Student: The target is a DUF1318 domain-containing protein from Pseudomonadota: MGLTKDGFIAIKDANAVPLAQRGALTSLVKDENADRANLYKEIAQANGHPEWQAEIQSTFAGRWIDKAQAGWWVQGAGGWVKK

The starting minibinder is: SLSPAERFAAFARALFARFGSPAELSDELSPVQRGILEVFFDFEERQERLRAMAEGEPADEIPSDSPVLRILAQILRENPDAAEDFADFFRRNQ

The predicted pose of the binder on its target:
């Protein structure tokens, strides 16, 4: 599982996911990313500043990466790094 | 001098460092600050459950509903001045 620098989740290595779990995991990751996109959008819109969305998204992405437990891949400037 | 984005990031990091878990929440937080932290904690729990599922751990305790959108809707309904609260946050952290 990987955390992108823009605040989303990626299935970093699908082959590491048990075959029985891959379909369900793919669907849940898609739903999670939709919820994250809606979160950033709704916060910016509620503040009357749609232009803040990128800044809000970047801040939340940093939080996800900082708090991620061991086992996550995180997207750095030079590519993916494992926690 | 920091850009507005950098000041927001510094404030958010300070807030998250002070309130790293639900048990550490305090009454000193504004309703907007508390709501944002609670949403973050919910996303962090969901994120960890997805990692566990990807590693083949049982998913049998993952909630069937997602509280994230309900929490966001509650924040918007209970804080009609949310734009003013967030704008005050940016101004105080310039």
């Amino acid at each position: 599982m990987g955390l992108t620098k823009d605040g989303f989740i990626a299935i970093k290595d699908a082959n590491a996911v048990p075959l029985a779990q891959r379909g369900a995991l793919t669907s849940l990751v898609k739903d999670e990313n939709a919820d994250r996109a809606n979160l950033y959008k709704e916060i910016a819109q509620a503040n009357g500043h749609p232009e803040w969305q990128a800044e809000i998204q970047s801040t939340f992405a940093g939080r996800w990466i900082d708090k991620a437990q061991a086992g996550w891949w995180v997207q750095g400037a030079g590519g993916w790094v494992k926690k | 001098s920091l850009s507005p984005a950098e000041r927001f990031a510094a404030f958010a990091r300070a807030l998250f460092a002070r309130f790293g878990s639900p048990a550490e929440l305090s009454d000193e937080l504004s309703p907007v600050q508390r709501g944002i932290l609670e949403v973050f904690f919910d996303f962090e729990e969901r994120q960890e459950r997805l990692r566990a599922m990807a590693e083949g751990e049982p998913a049998d305790e993952i909630p069937s509903d997602s509280p994230v959108l309900r929490i966001l809707a509650q924040i918007l309904r209970e804080n009609p001045d949310a734009a003013e609260d967030f704008a005050d946050f940016f101004r105080r952290n310039q």

How does it sit?

Tutor: Every structure and binding change here is computed, with no measurement to confirm it. Binder helix 2 lies along the target, with Phe40 and Phe43 against target Trp64, and Arg46 paired with target Glu32 and Asp35. Helices 1, 3 and 4 add contacts. Each candidate is made from, and compared with, the best design so far.

Student: Binder Asp65, in helix 3, has no steady partner. Would Asp65→Ser be worth keeping?

Tutor: Not especially; predicted binding barely changes, although serine hydrogen-bonds to target Asp35. The starting design stays.

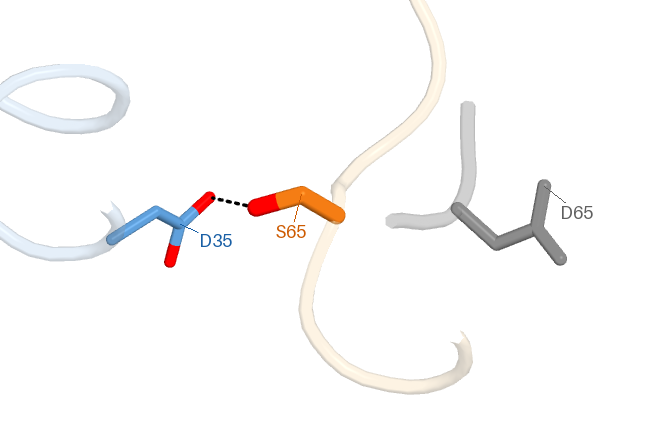
Asp65→Ser beside target Asp35, with the old side chain gray, the new orange and target residues blue. Here and below, any dashes link polar atoms that lie close in one sampled model; only those that persist from model to model count as bonds in the text.

Student: In helix 2, Phe40 touches target Phe60, Arg63 and Trp64; Gln47 meets target Leu3, Arg36 and Trp72; Arg51 also touches that tryptophan. Is Phe40→Leu with Gln47→Leu and Arg51→Gln worth synthesizing?

Tutor: Probably not; modelled binding looks unchanged. Leu47 loses the hydrogen bond to target Arg36 but reaches target Ile9. The other packing partners remain, which may explain the tolerance.

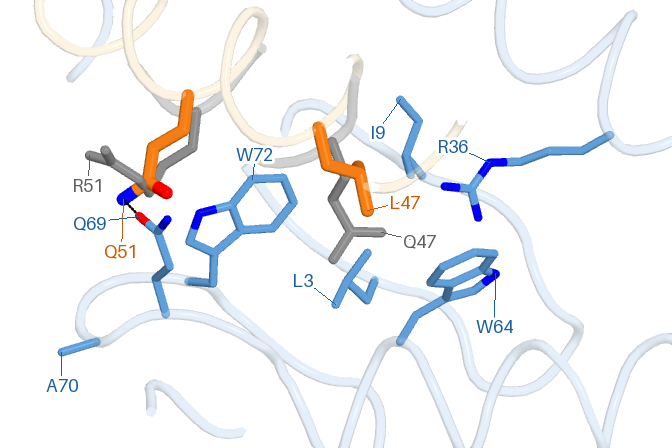
Gln47→Leu and Arg51→Gln near target Leu3, Ile9, Arg36 and Trp72.

Student: Binder Phe43 touches target Glu32, Asp35, Arg36, Leu39 and Trp64; Met53 touches target Gln21, Ala24, Leu25 and Leu28; Leu69 touches target Asn38. Would Phe43→Met, Met53→Val and Leu69→Gly help or hurt?

Tutor: Neither, in the prediction. Met43 keeps target Leu39 and Trp64, Val53 keeps target Gln21 and Leu25, and Gly69 loses contact. The remaining hydrophobic packing may suffice.

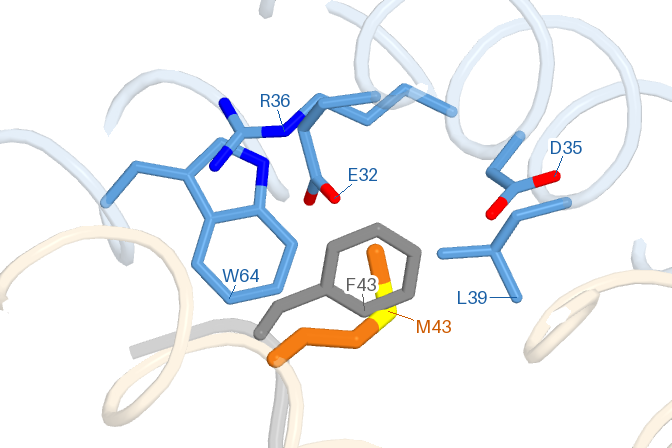
Phe43→Met among target Glu32, Asp35, Arg36, Leu39 and Trp64.

Student: Binder Arg51 rests on target Trp72, and Ala54 on target Met1. Would Arg51→Val with Ala54→Ser be worth adopting?

Tutor: Not especially; computed binding hardly moves. Both replacements keep those partners, suggesting that neither contact demands one particular side chain.

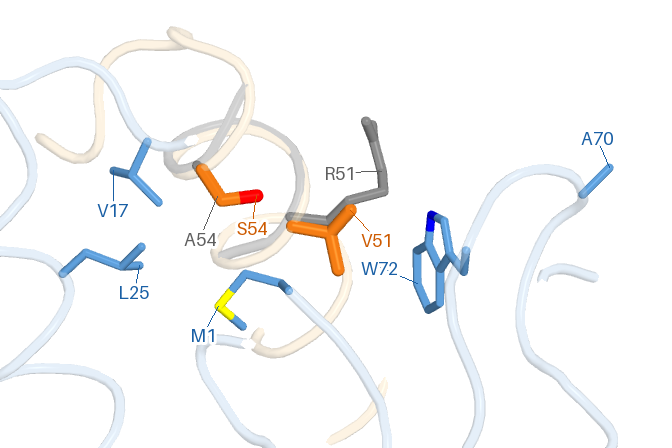
Arg51→Val and Ala54→Ser near target Met1 and Trp72.

Student: Binder Arg46 forms salt bridges with target Glu32 and Asp35, while Glu48 touches target Gln69 and hydrogen-bonds to target Trp72. Is Arg46→Thr with Glu48→Leu worth making?

Tutor: No, predicted binding is far worse, and the binder cannot be placed reliably. Removing the positive charge facing two acids is a plausible cause, but the swaps are not separated.

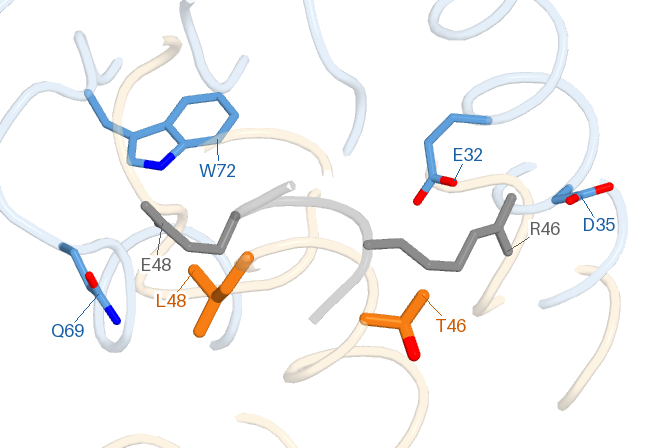
Arg46→Thr and Glu48→Leu overlaid on the earlier pose, with target Glu32, Asp35, Gln69 and Trp72.

Student: Binder Ala73, in helix 3, makes no lasting contact. Would Ala73→Arg help or hurt?

Tutor: Neither, really, by the prediction. Arginine forms a salt bridge with target Glu42, but the cost of taking charges out of water may offset it.

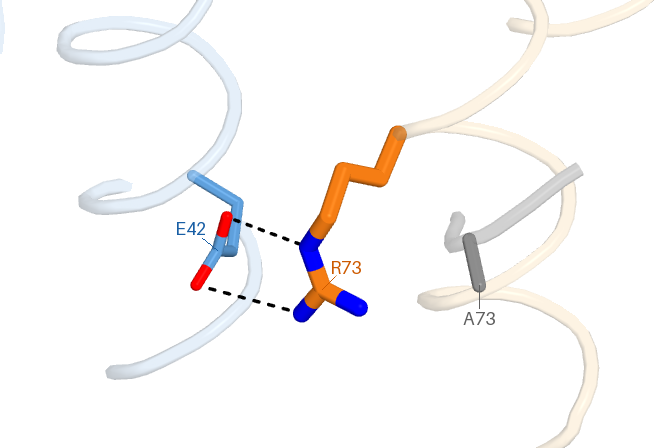
Ala73→Arg beside target Glu42.

Student: Binder Ala12, in helix 1, just grazes target Thr59. Would Ala12→Leu be worth keeping?

Tutor: Yes, predicted binding improves, making this the best design so far. Leucine lies against target Ile56 and Thr59, and binder Phe8 gains target Asn47. The larger hydrophobic side chain probably fills space that alanine leaves empty.

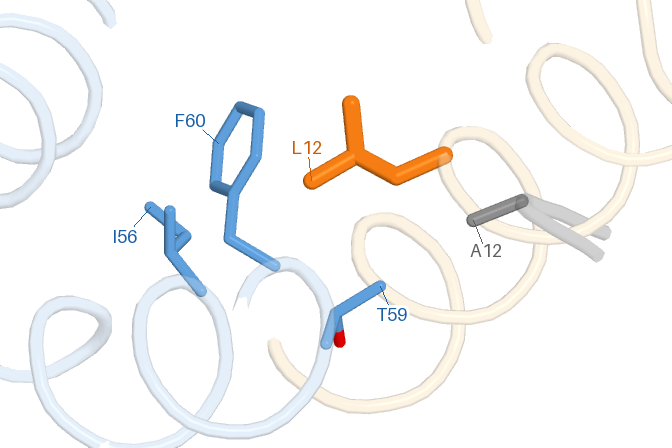
Ala12→Leu near target Ile56, Thr59 and Phe60.

Student: Binder Ser64 sits in a loop without a steady target partner. Is Ser64→Ala worth synthesizing?

Tutor: Probably not; computed binding looks the same. Alanine finds no partner either. Binder Glu48 loses its contacts with target Gln69 and Trp72, at no evident cost.

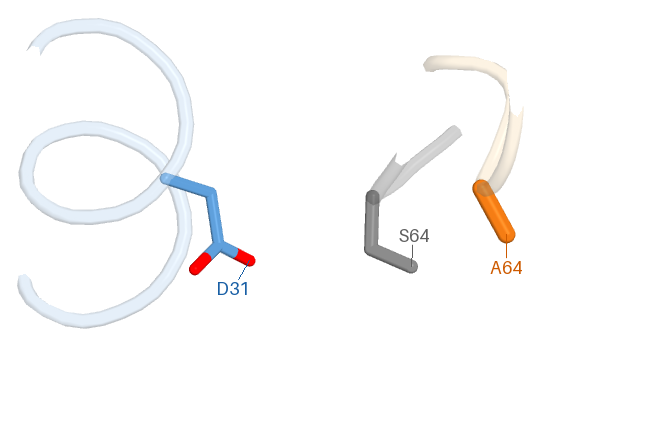
Ser64→Ala with target Asp31.

Student: Binder Phe43 reaches from target Glu32 to Trp64, Glu48 meets target Gln69 and Trp72, and Met53 covers the patch around target Leu25. Would Phe43→Val, Glu48→Leu and Met53→Ala help or hurt?

Tutor: They are predicted to hurt badly, leaving no dependable bound arrangement. Weakening several helix 2 contacts together may be too much, though no single swap can be blamed.

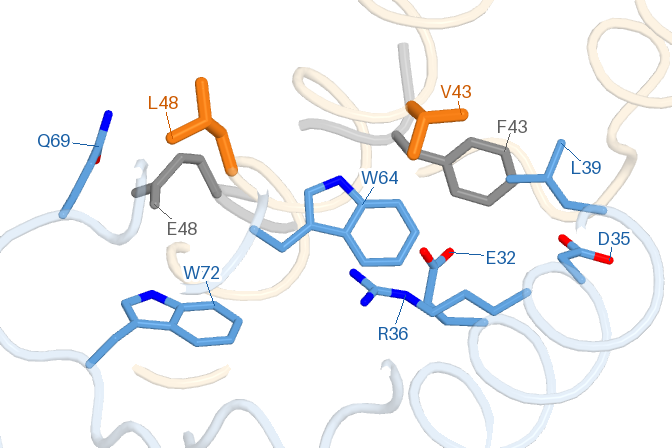
Phe43→Val and Glu48→Leu near target Leu39, Trp64, Gln69 and Trp72.

Student: Binder Glu6 brushes target Glu55, and Arg46 pairs with target Glu32 and Asp35. Would Glu6→Asp with Arg46→Met be worth adopting?

Tutor: No, modelled binding falls sharply, and the binder's placement is uncertain. Both candidates lacking Arg46 fare badly, suggesting that its charge matters, although neither changes it alone.

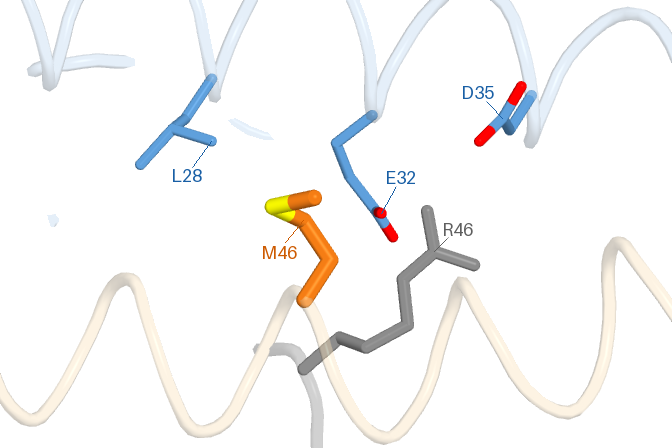
Arg46→Met near target Leu28, Glu32 and Asp35.

Student: Binder Leu50, in helix 2, lies against target Leu28 and Glu32. Is Leu50→Arg worth making?

Tutor: No, it is expected to bind far worse, and no trustworthy complex emerges. Despite the nearby glutamate, this spot probably needs compact hydrophobic packing, which a long, charged side chain would disrupt.

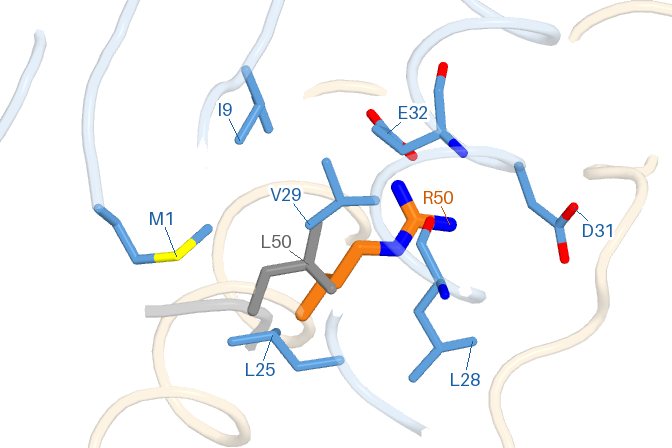
Leu50→Arg overlaid on the earlier pose, near target Leu25, Leu28 and Glu32.

Student: Binder Asp65 still lacks a steady partner. With Leu12 present, would Asp65→Ser help or hurt?

Tutor: It is predicted to help, and is carried forward. Serine hydrogen-bonds to target Asp35, which loses its salt bridge to binder Arg46. A neutral hydroxyl plausibly suits that acid better than another negative charge, but the same bond brings no clear gain in the starting design, and the contacts don't explain the difference.

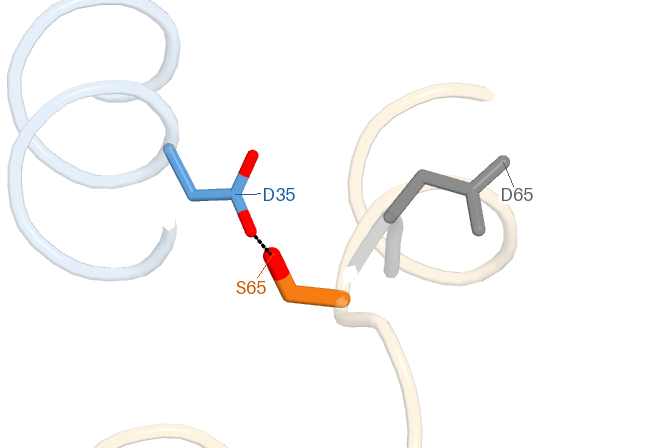
Asp65→Ser beside target Asp35, with the old binder overlaid on the new pose.

Student: Binder Met53 covers target Gln21, Ala24, Leu25 and Leu28. Would Met53→Ala alone be worth keeping?

Tutor: Not especially; predicted binding barely shifts. Alanine only grazes target Gln21, while binder Ala54 picks up target Leu25, perhaps compensating. Methionine's broad contact seems dispensable here.

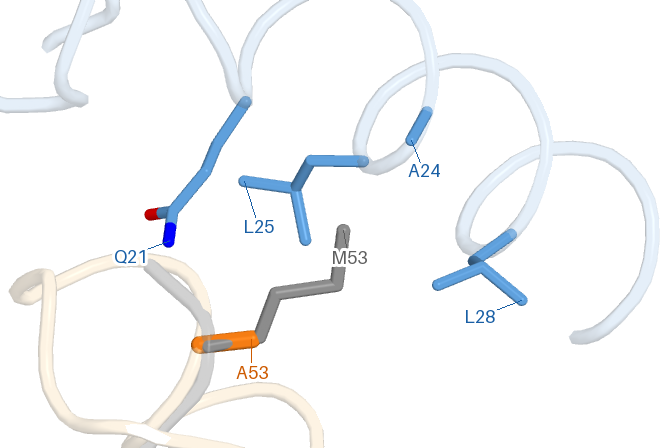
Met53→Ala near target Gln21, Ala24, Leu25 and Leu28.

Student: Binder Phe16 touches target Phe60 and Arg63, loop residue Ala59 brushes target Gln21, and Leu72 meets target Ile43. Is Phe16→Tyr with Ala59→Tyr and Leu72→Ala worth synthesizing?

Tutor: No, it is predicted to bind worse. Tyr16 keeps target Arg63 but loses Phe60, Tyr59 adds little, and Ala72 loses contact. Binder Leu12 also leaves target Ile56. Reduced hydrophobic packing is a likely cause, with each swap's share unknown.

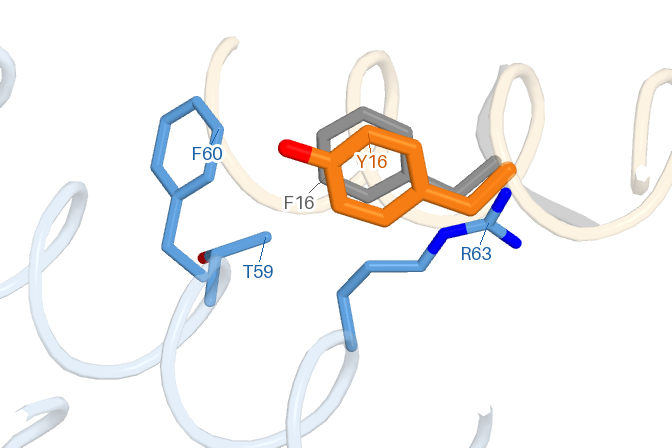
Phe16→Tyr near target Thr59, Phe60 and Arg63.

Student: Binder Glu48 contacts target Gln69 and Trp72, while Ala73 now skims target Glu42. Would Glu48→Ala with Ala73→Arg help or hurt?

Tutor: They help in the prediction, giving a new best design so far. Ala48 gives up those contacts, Arg73 forms a salt bridge with target Glu42, and binder Phe40 and Glu44 gain packing against target Lys67. The bridge may contribute, but Ala73→Arg alone is neutral in the starting design, so the credit stays with the pair.

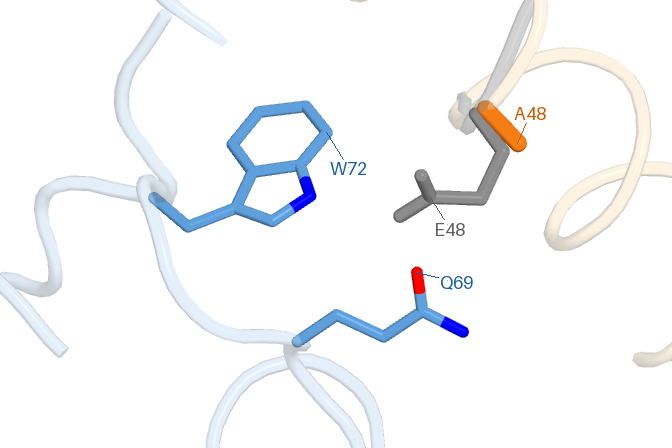
Glu48→Ala near target Gln69 and Trp72.

Student: Binder Leu76, in helix 3, rests on target Ile43 and Ala46. Would Leu76→Pro be worth adopting?

Tutor: No, computed binding declines. Proline scarcely reaches target Ala46 and loses Ile43. Lacking a backbone amide hydrogen, it may also disturb the helix.

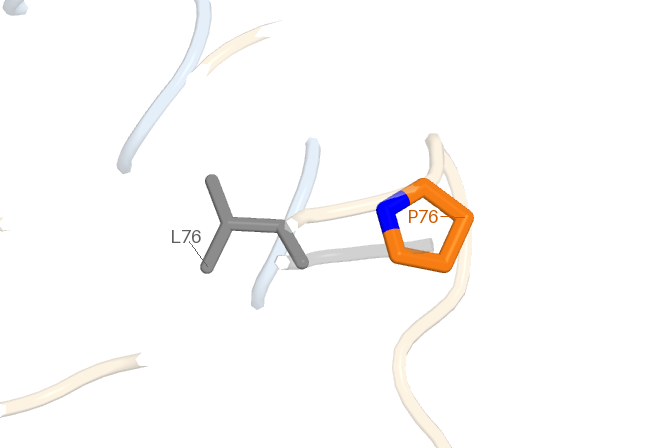
Leu76→Pro, with the old binder overlaid on the new pose.

Student: Binder Ala5 touches target Trp52 and Glu55, and Ala54 touches target Met1. Is Ala5→Pro with Ala54→Gly worth making?

Tutor: No, modelled binding is weaker. Pro5 keeps its partners, while Gly54 leaves target Met1 and only brushes target Ala16, Val17 and Leu25. Lost packing or less stable helices could be responsible; neither swap is isolated.

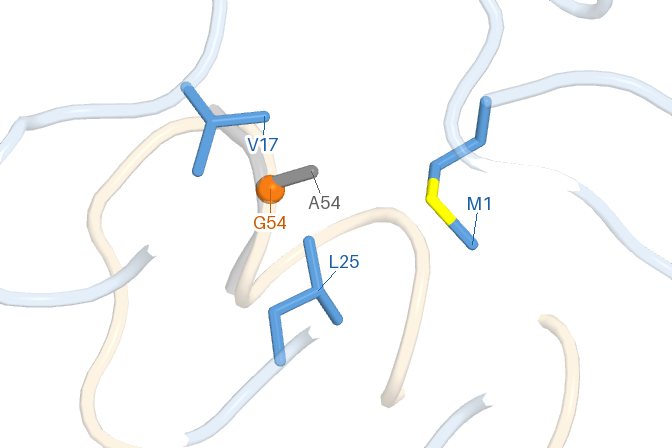
Ala54→Gly near target Met1, Val17 and Leu25.

Student: Binder Arg51 now touches target Met1, Gly71 and Trp72, and hydrogen-bonds to the backbone of target Ala70. Would Arg51→Glu help or hurt?

Tutor: Neither, really; predicted binding is similar, so arginine stays. Glutamate still lies against target Met1 and Trp72, suggesting that charge matters little here.

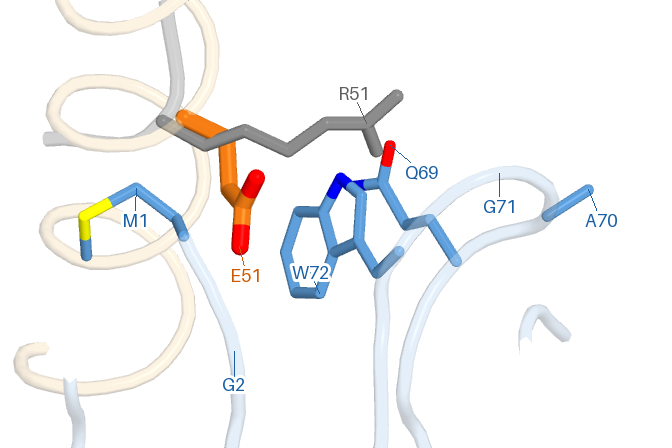
Arg51→Glu near target Met1, Ala70, Gly71 and Trp72.

Student: Binder Phe40 touches target Phe60, Arg63, Trp64 and Lys67; binder Ala48 and Phe86 have no steady partners. Would Phe40→Leu, Ala48→Glu and Phe86→Ile be worth keeping?

Tutor: Yes, predicted binding improves, and all three are kept. Leu40 retains those partners except Lys67. Glu48 hydrogen-bonds to target Trp72 and the backbone of target Gln69, while Ile86, in helix 4, makes no steady contact. Binder Glu44 moves its salt bridge from target Lys67 to Arg63. These polar contacts may help, but the gain belongs to the combination.

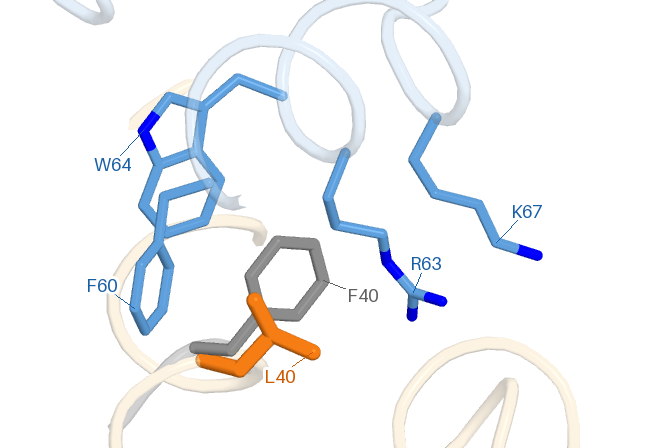
Phe40→Leu among target Phe60, Arg63, Trp64 and Lys67.

Student: Which design comes out best overall?

Tutor: That one, with predicted binding far better than the start's. It carries Ala12→Leu, Phe40→Leu, Asp65→Ser, Ala73→Arg and Phe86→Ile, with Glu48 restored: SLSPAERFAAFLRALFARFGSPAELSDELSPVQRGILEVLFDFEERQERLRAMAEGEPADEIPSSSPVLRILRQILRENPDAAEDIADFFRRNQ

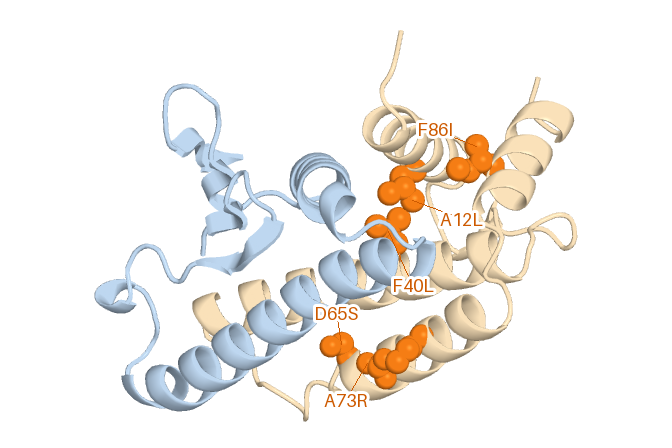
The final complex, target pale blue and binder pale orange, with side chains that differ from the start as orange spheres.

Student: What does this target want from a binder?

Tutor: The predictions favor a hydrophobic face on helix 2: Leu40 against target Phe60 and Trp64, a sizeable side chain such as Phe43 against target Leu39 and Trp64, and Leu50 against target Leu28. On the flanking helices, they favor Leu12 on target Ile56 and Thr59, Phe16 on target Phe60, and Leu76 on target Ile43 and Ala46.

They also favor matching the target's acids with positive or hydrogen-bonding side chains: Arg46 for target Glu32, Ser65 for target Asp35, and Arg73 for target Glu42, though the latter two accompany gains only alongside other swaps. Binder positions 51 and 53 look tolerant.

They disfavor arginine at binder position 50 and proline at 76. With less certainty, because those swaps come in groups, they also warn against removing Arg46, trimming several helix 2 contacts as far as valine at 43 and alanine at 53, or thinning the packing at positions 16, 54 and 72.